A binder at this site faces a mixed surface: the target's acidic Glu105 and Glu106 lie near nonpolar Ile53, Ile57 and Val108. Covering nonpolar groups releases water favorably, but burying a carboxylate is costly unless it finds a polar partner.

The target is an HTH TetR-type domain-containing protein from Lebetimonas: MKQKIIKTALKHFAIEGYKNTSLEKIAKELNITKPALYYHFKNKNDLYNAIFINYFISLEFKISGNIFKDLENYIDSLHAFFTKEPLLSKLLSKEISCEFRNLNEEAVSIITKMIQTLNKILKKTNINPFFIQNMIISSFTTYLNTMEIRKKITSLITCCKISSEFNLKEELMLTITNYIKAKQ

The starting binder is a nanobody: QVQLVESGGGVVQPGRSLRLSCAASGSVSRIFLMGWYRQAPGKQRELVASILLRSRYTNYADSVKGRFTISRDNSKNTMYLQMNSLKPEDTAVYYCYAQTGLRTSGGGYIFDDYWGQGTQVTVSS

The two are predicted to dock like this:
């Protein structure tokens, strides 16, 4: 039951946002009572943070000490993570726009593993890990959040051939590798 | 400041069980995560198990899932690692770990890490 509540809540929070999501709607969709939902989660914020913890806690990064290998592993891990559950891309984008105000210390600790890992990978460089994180995270979230819009746009264009799909992972790796080499 | 003291290590035969304890003292109210790491000779320190104190989510390394259980005794500020079906590859120094979080006025968090001194676990016939 707890996992079913989290999965249903992810859909509501990712699509409607934190403010517009109600526990009553989630309970109704699951055909359970409000007391049954409150048995698992104390309030809306508790459930919201449980979503972040449940999904993001499994996000792990291998560090070998080789910058380019570690960046490739970092990009691969994020690609697999967001591709497996694209609603997480929408959820993260909404919470970023709220400046993480809805997250507690546990969820923030888990989410900040992404920047902490980049900081470790880039430790011996002059490169700001936030710049690299922005390139990677913004590219993945935009790519996943715009799938249907890109298809719509390409169907509206009759004069030239533009693909709605591309290998984002390869393009990111090529771009970031060349950037790092240029900065050295 | 947080102090962590491990106990319960020792030498055991394969297939046997051992329970590690970690007593936390000092500024324990800010601890939001506790866990166990291990380091075998010539290898990097690796996560074994962790527990988030607010949400009670646990995380286990794949190599110990189903064999090890992390738990906490709130009345004593003590965390345990129950290690069942021990294997020779579990031989390592086991370190207690804790992380504290303090919310800043700007909406962020200050995180600090604390480590115990380690307890040896040796699994050999």
């Amino acid at each position: 039951m707890k996992q079913k509540i989290i999965k249903t809540a992810l859909k509501h929070f990712a699509i409607e946002g934190y403010k517009n999501t109600s526990l009553e709607k989630i309970a109704k969709e699951l055909n359970i009572t409000k007391p049954a939902l409150y048995y698992h989660f104390k309030n809306k914020n508790d459930l919201y943070n449980a979503i972040f913890i449940n999904y993001f806690i499994s996000l792990e990064f291998k560090i070998s000490g080789n910058i380019f290998k570690d960046l490739e592993n970092y990009i691969d891990s994020l690609h697999a993570f967001f591709t497996k559950e694209p609603l997480l891309s929408k959820l993260l984008s909404k919470e970023i726009s709220c400046e993480f105000r809805n997250l507690n210390e546990e969820a923030v600790s888990i989410i900040t593993k992404m920047i902490q890992t980049l900081n470790k990978i880039l430790k011996k460089t002059n490169i700001n890990p936030f710049f690299i994180q922005n390139m990677i995270i913004s590219s993945f979230t935009t790519y996943l959040n715009t799938m249907e819009i890109r298809k719509k746009i390409t169907s509206l264009i009759t004069c030239c051939k533009i693909s709605s799909e591309f290998n984002l992972k390869e393009e990111l790796m090529l771009t970031i590798t060349n950037y790092i080499k240029a900065k050295q | 400041q947080v102090q962590l003291v491990e106990s319960g290590g020792g030498v055991v035969q394969p297939g046997r069980s051992l329970r590690l304890s970690c007593a936390a003292s000092g500024s324990v109210s800010r601890i939001f995560l506790m866990g166990w790491y291990r380091q075998a000779p010539g290898k990097q320190r690796e996560l074994v198990a962790s527990i988030l104190l607010r949400s009670r989510y646990t995380n286990y390394a794949d190599s110990v899932k189903g064999r090890f259980t992390i738990s906490r005794d709130n009345s004593k500020n003590t965390m345990y690692l129950q290690m069942n079906s021990l294997k020779p590859e579990d031989t390592a120094v086991y370190y207690c770990y804790a992380q504290t979080g303090l919310r800043t006025s700007g909406g962020g968090y200050i995180f600090d890490d604390y480590w115990g001194q380690g307890t040896q676990v040796t699994v050999s016939s």

Residues are numbered sequentially along each chain, not by an antibody scheme. All structures and binding effects here are computed, and none has been tested experimentally. Each step edits the working design, the best so far, and is compared with it.

## Step 1: Position 56

What does R56G do in the binder's CDR2 loop?

Prediction: The edit is predicted to be harmless but brings no gain. Neither arginine nor glycine holds a steady target contact here. Binder Arg103 and Tyr109 add hydrogen bonds to the backbone of target Leu103, without evident benefit. Arg56 stays.

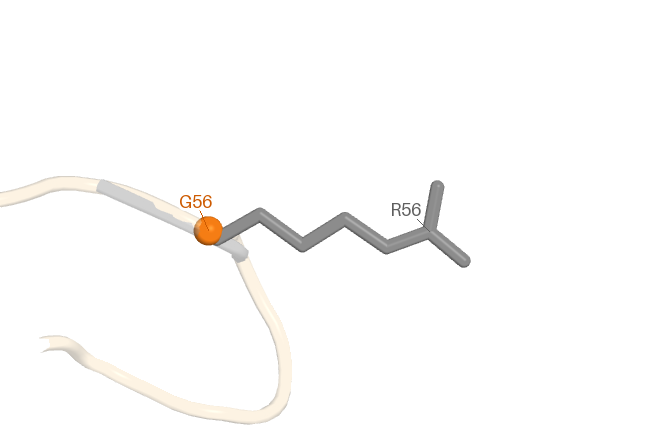
R56G, with no target residue near enough to draw; close-ups show old side chains gray, new ones orange and target residues blue. Here and below, any dashes link polar atoms that lie close in one sampled model; only those that persist from model to model count as bonds in the text.

## Step 2: Position 54

How does R54F, also in CDR2, fare?

Prediction: Predicted affinity is lower. Binder Arg54 forms a salt bridge with target Glu105, lies against Glu106 and hydrogen-bonds to it through the backbone. With phenylalanine, the model finds no reliable binding arrangement, plausibly because a neutral ring cannot offset these acids. Arg54 is retained.

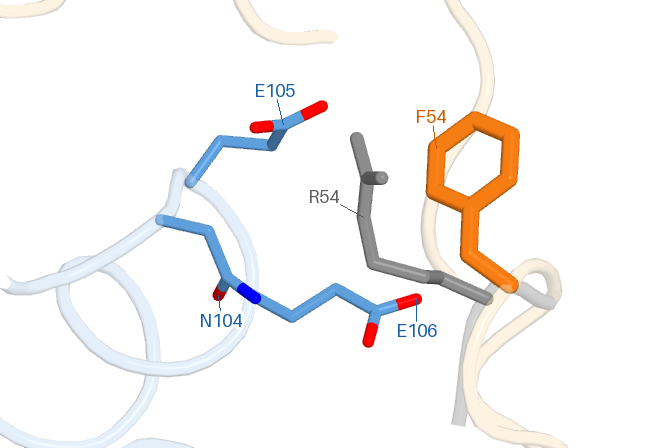
R54F beside target Asn104, Glu105 and Glu106.

## Step 3: Positions 32 and 55

What happens when F32N in CDR1 accompanies S55D in CDR2?

Prediction: The pair brings a large predicted loss and is dropped. Binder Phe32 covers target Glu105, Glu106 and Ser109, while binder Ser55 hydrogen-bonds to Glu106. The variant cannot be placed confidently. Lost ring packing or repulsion between aspartate and Glu106 could each contribute.

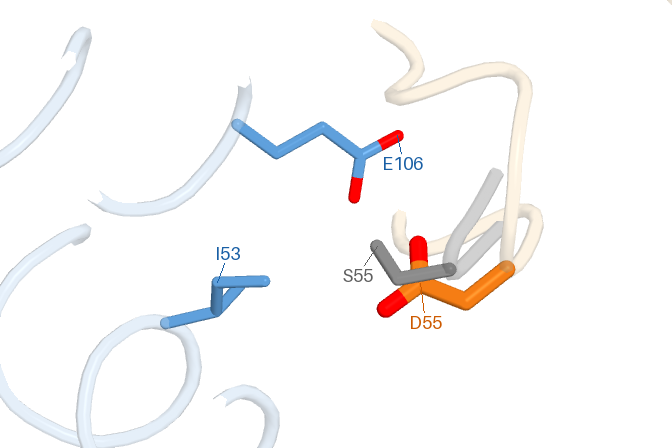
S55D, laid onto the earlier design's pose, with target Ile53 and Glu106.

## Step 4: Position 52

What follows from L52Y in CDR2?

Prediction: This edit is predicted to be helpful. Binder Leu52 touches only target Glu106, whereas tyrosine also reaches Ile57 and Ile110, probably covering nonpolar surface that leucine leaves open. Binder Tyr57 also gains a hydrogen bond to target Asn54. Tyr52 joins the working design.

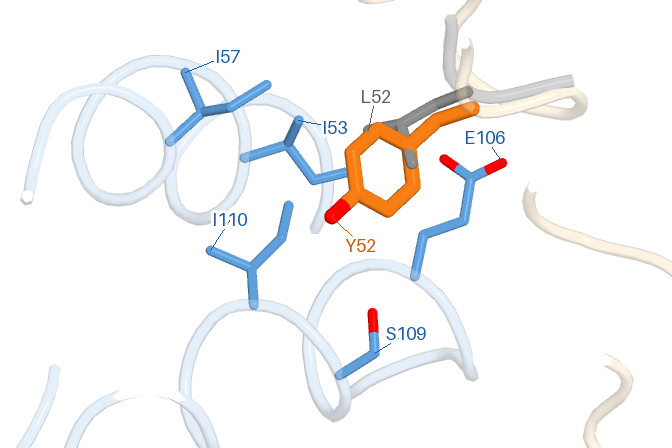
L52Y among target Ile53, Ile57, Glu106, Ser109 and Ile110.

## Step 5: Positions 54 and 111

How do R54S and the CDR3 edit F111P perform together?

Prediction: Predicted affinity is much lower, and no dependable pose emerges. Serine cannot supply the salt bridge to target Glu105, and proline removes the binder ring resting on target Val108 and Ser109. Their effects cannot be separated, and neither is kept.

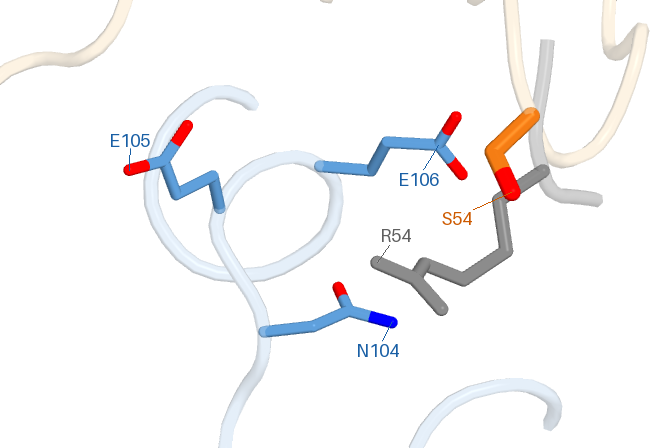
R54S near target Asn104, Glu105 and Glu106.

## Step 6: Positions 53 and 57

What do L53E and Y57F do to CDR2?

Prediction: Together they are predicted to be very harmful, leaving the binder's placement uncertain. Binder Leu53 hydrogen-bonds through its backbone to target Glu106, so glutamate may bring like charges together. Phenylalanine lacks the hydroxyl that binder Tyr57 offers target Asn54. Either could matter, and both are discarded.

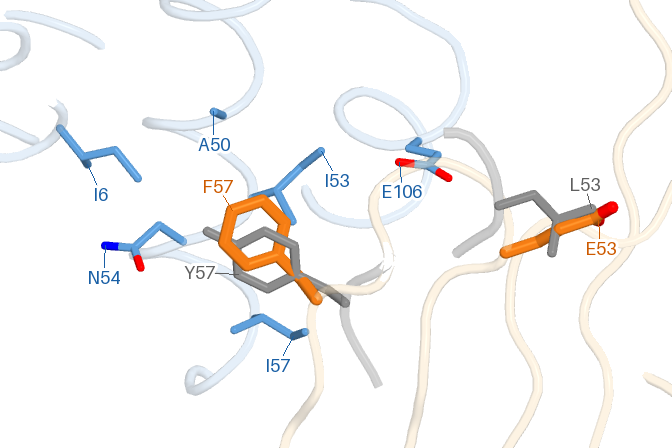
L53E and Y57F with target Ala50, Ile53, Asn54, Ile57 and Glu106.

## Step 7: Position 57

What is the effect of Y57I?

Prediction: There is a predicted gain, and the edit is adopted. The binder's new isoleucine gives up the hydrogen bond to target Asn54 and contact with target Ile57, but nestles against Ala50, Ile53 and Asn54. Binder Arg54 gains a salt bridge to target Asp46, and binder Tyr52 trades target Ile110 for Ile53. The compact side chain may let the loop settle more closely.

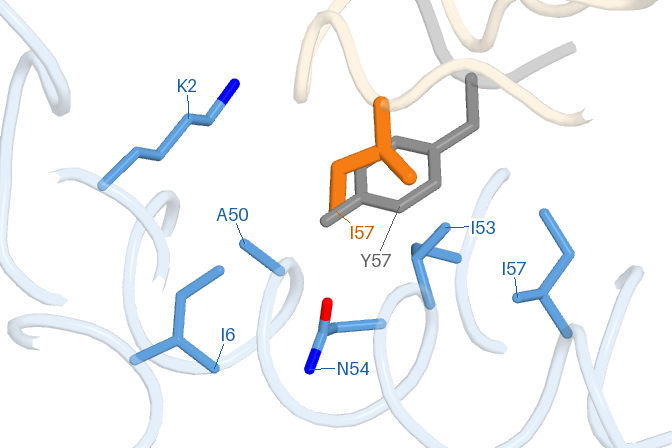
Y57I with target Ala50, Ile53, Asn54 and Ile57.

## Step 8: Position 54

How does the working design respond to R54Y?

Prediction: Its predicted affinity is lower, so arginine remains. Tyrosine hydrogen-bonds to target Glu105 and keeps the backbone bond to Glu106, but the salt bridges to Asp46 and Glu105 disappear. Binder Arg56 also loses a hydrogen bond to the backbone of target His40. A neutral hydroxyl seems a poor substitute for positive charge.

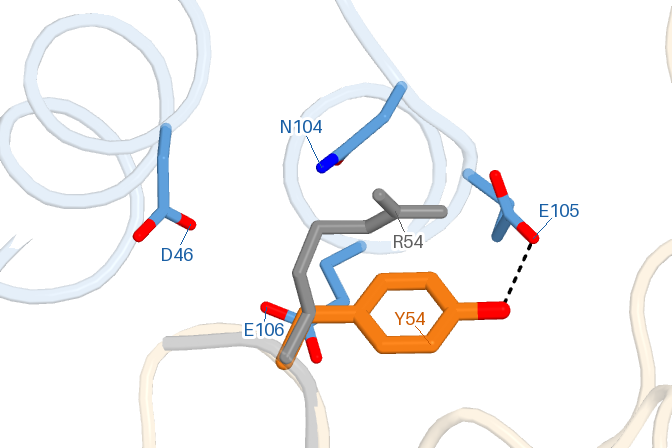
R54Y with target Asp46, Asn104, Glu105 and Glu106.

## Step 9: Position 54

What does R54F do now that the binder carries Tyr52 and Ile57?

Prediction: It is again predicted to be harmful and is set aside. The ring lies against target Glu105 and Glu106, the backbone bond survives, and binder Phe111 reaches Glu105. Packing apparently cannot repay the lost salt bridges.

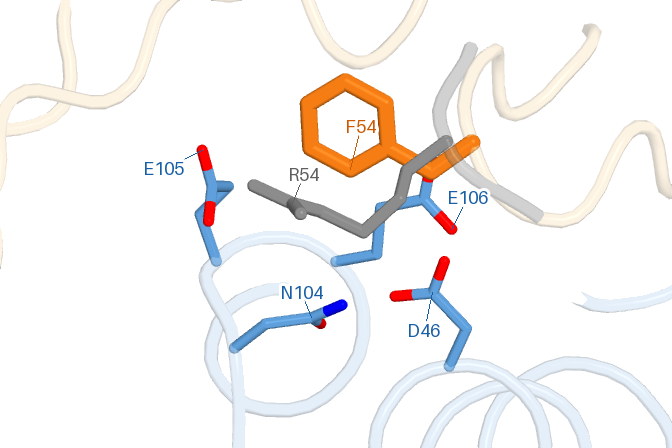
R54F with target Asp46, Asn104, Glu105 and Glu106.

## Step 10: Positions 55 and 101

What comes of pairing S55A with G101A in CDR3?

Prediction: Predicted affinity is higher, and both edits carry forward. Binder Ala55 loses serine's side-chain hydrogen bond to target Glu106 but retains backbone bonds to Lys2 and Glu106, and packs against Ile53 as well as Ala50. Binder Ala101 touches target Glu105, where glycine had no steady contact, and binder Tyr52 regains target Ile110. Small methyl groups may fill gaps, though neither edit can be credited alone.

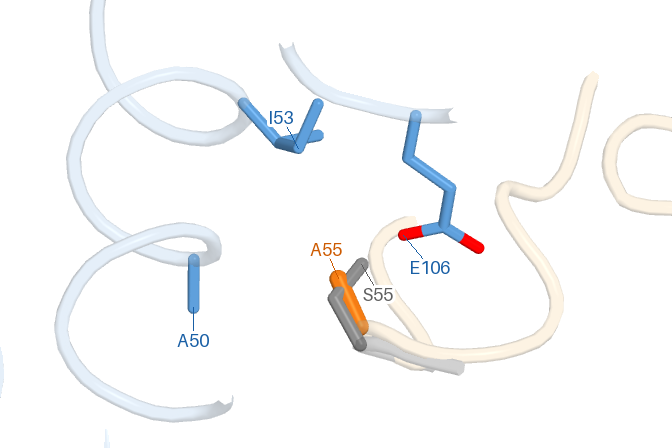
S55A beside target Ala50, Ile53 and Glu106.

## Step 11: Position 58

What does T58R change in CDR2?

Prediction: Predicted affinity is about the same. Threonine and arginine both merely graze target Ile57, so the added charge appears to find no partner. The binder keeps Thr58.

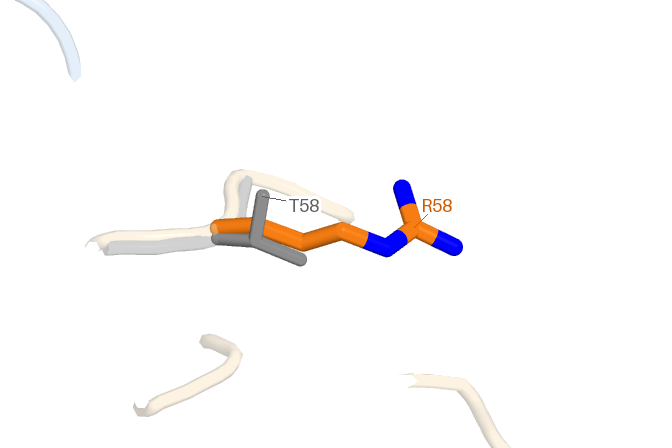
T58R, with no target residue close enough to draw.

## Step 12: Position 109

How does Y109S in CDR3 fare?

Prediction: The result is a predicted loss. Binder Tyr109 rests on target Asn104, Glu105 and Val108 and hydrogen-bonds to the Glu105 backbone. Serine retains a hydroxyl but seems too short to maintain any contact. A new hydrogen bond from binder Gln99 to target Ser109 does not compensate, and tyrosine stays.

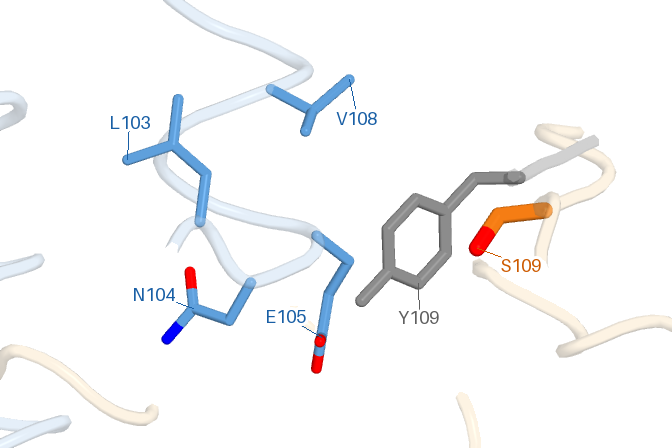
Y109S with target Leu103, Asn104, Glu105 and Val108.

## Step 13: Position 52

What happens with Y52W?

Prediction: The swap is predicted to be harmless, with no advantage. Tryptophan covers the same target residues: Ile53, Ile57, Glu106 and Ile110. This suggests that a broad ring matters more than tyrosine's hydroxyl. The working design keeps Tyr52.

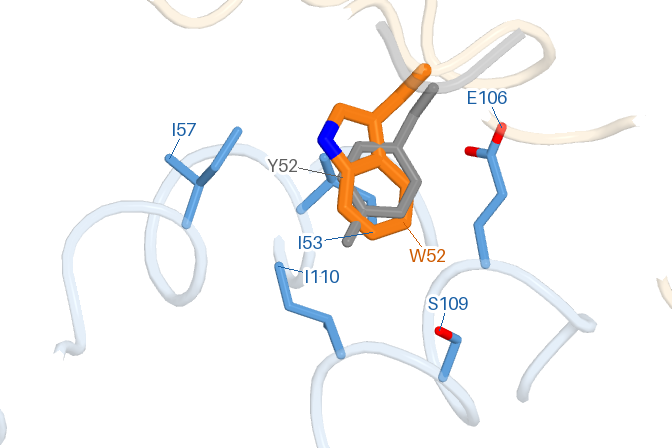
Y52W among target Ile53, Ile57, Glu106 and Ile110.

## Step 14: Position 52

What does the reversion Y52L do?

Prediction: It causes a large predicted loss and is rejected. Leucine reaches only target Glu106, abandoning the isoleucines. Binder Arg54 also loses target Asp46, and binder Ala55 loses its backbone bond to target Lys2. The ring probably helps position the rest of CDR2.

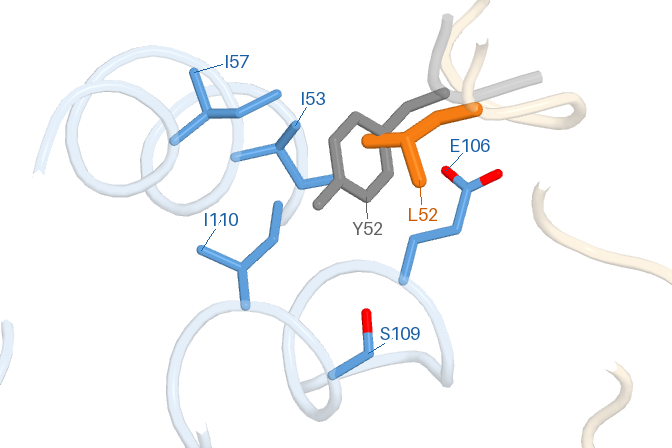
Y52L among target Ile53, Ile57, Glu106 and Ile110.

## Step 15: Position 59

How does N59F affect the design?

Prediction: Predicted affinity is essentially unchanged. Phenylalanine lies against target Ile57 just as asparagine does, and binder Gln99 gains a hydrogen bond to target Ser109. The contacts do not explain why a more hydrophobic partner brings no benefit. Asn59 stays.

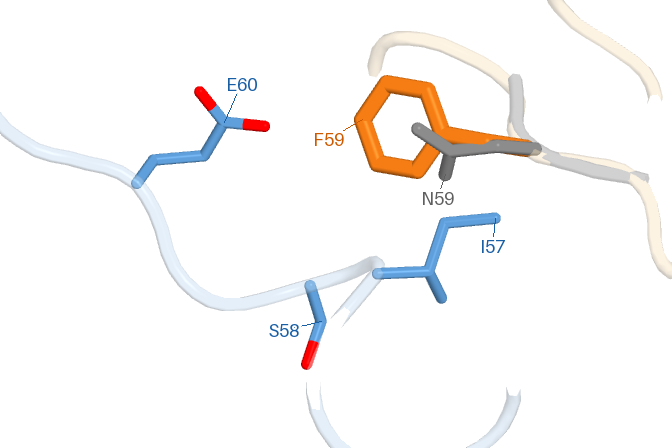
N59F near target Ile57, Ser58 and Glu60.

## Step 16: Positions 32 and 52

What follows from combining F32H and Y52N?

Prediction: The combination is predicted to be very harmful, and the binder shifts to a different pose. Binder His32 only brushes target Lys113, while binder Asn52 hydrogen-bonds to target Glu60 and the Ile57 backbone. These polar contacts apparently cannot replace the original aromatic packing, though the edits' shares are unknown. Neither is adopted.

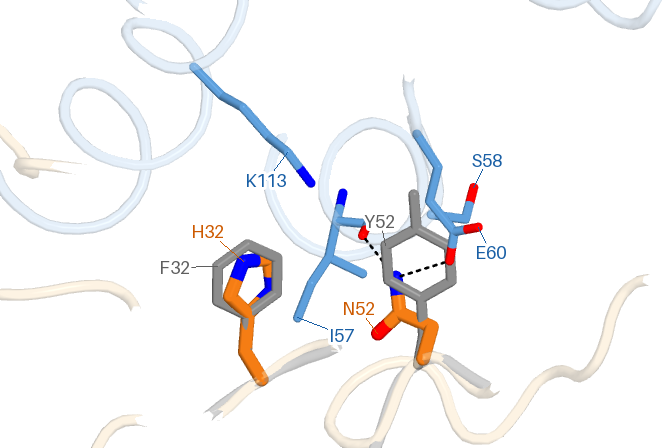
F32H and Y52N with target Ile57, Ser58, Glu60 and Lys113, the old binder laid onto the new pose.

## Step 17: Positions 54 and 111

What happens when R54K accompanies F111P?

Prediction: Predicted affinity is far lower, so both are dropped. Lysine preserves the salt bridge to target Glu105 but misses Asp46. Proline loses contact with target Val108 and Ser109, and binder Tyr109 loses its bond to the Glu105 backbone. Proline may distort CDR3, so this does not establish how lysine would fare alone.

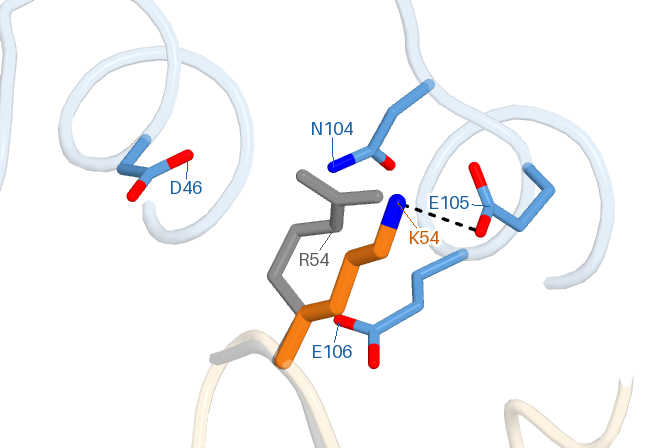
R54K with target Asp46, Asn104, Glu105 and Glu106.

## What this target wants

The best design carries L52Y, S55A, Y57I and G101A, with a confidently modeled interface and much higher predicted affinity than the start.

Its sequence is: QVQLVESGGGVVQPGRSLRLSCAASGSVSRIFLMGWYRQAPGKQRELVASIYLRARITNYADSVKGRFTISRDNSKNTMYLQMNSLKPEDTAVYYCYAQTALRTSGGGYIFDDYWGQGTQVTVSS

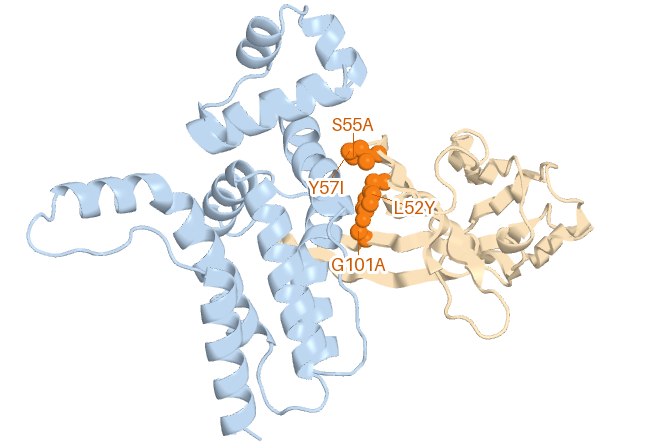
The final complex, with the target pale blue, the binder pale orange and side chains that differ from the start as orange spheres.

The predictions favor a CDR2 that serves both chemistries of this site. Binder position 52 wants tyrosine or tryptophan across the target's isoleucines, and position 54 wants arginine bridging target Asp46 and Glu105. Isoleucine at binder position 57 suits target Ala50 and Ile53, while alanines at 55 and 101 are favored as a pair. The backbone of binder residues 53 to 55 holds target Glu106.

Outside CDR2, the predictions favor keeping binder Tyr109 against target Glu105 and Val108. Binder Phe32 and Phe111 also look worth preserving, although neither is edited alone. Enlarging binder positions 58 and 59 brings no predicted gain.

The models argue against neutral rings at binder position 54 and against shrinking 52 or 109. With less certainty, since the evidence comes from paired edits, they also disfavor proline at 111, polar replacements at 32, and acids at 53 or 55, next to the target's Glu106.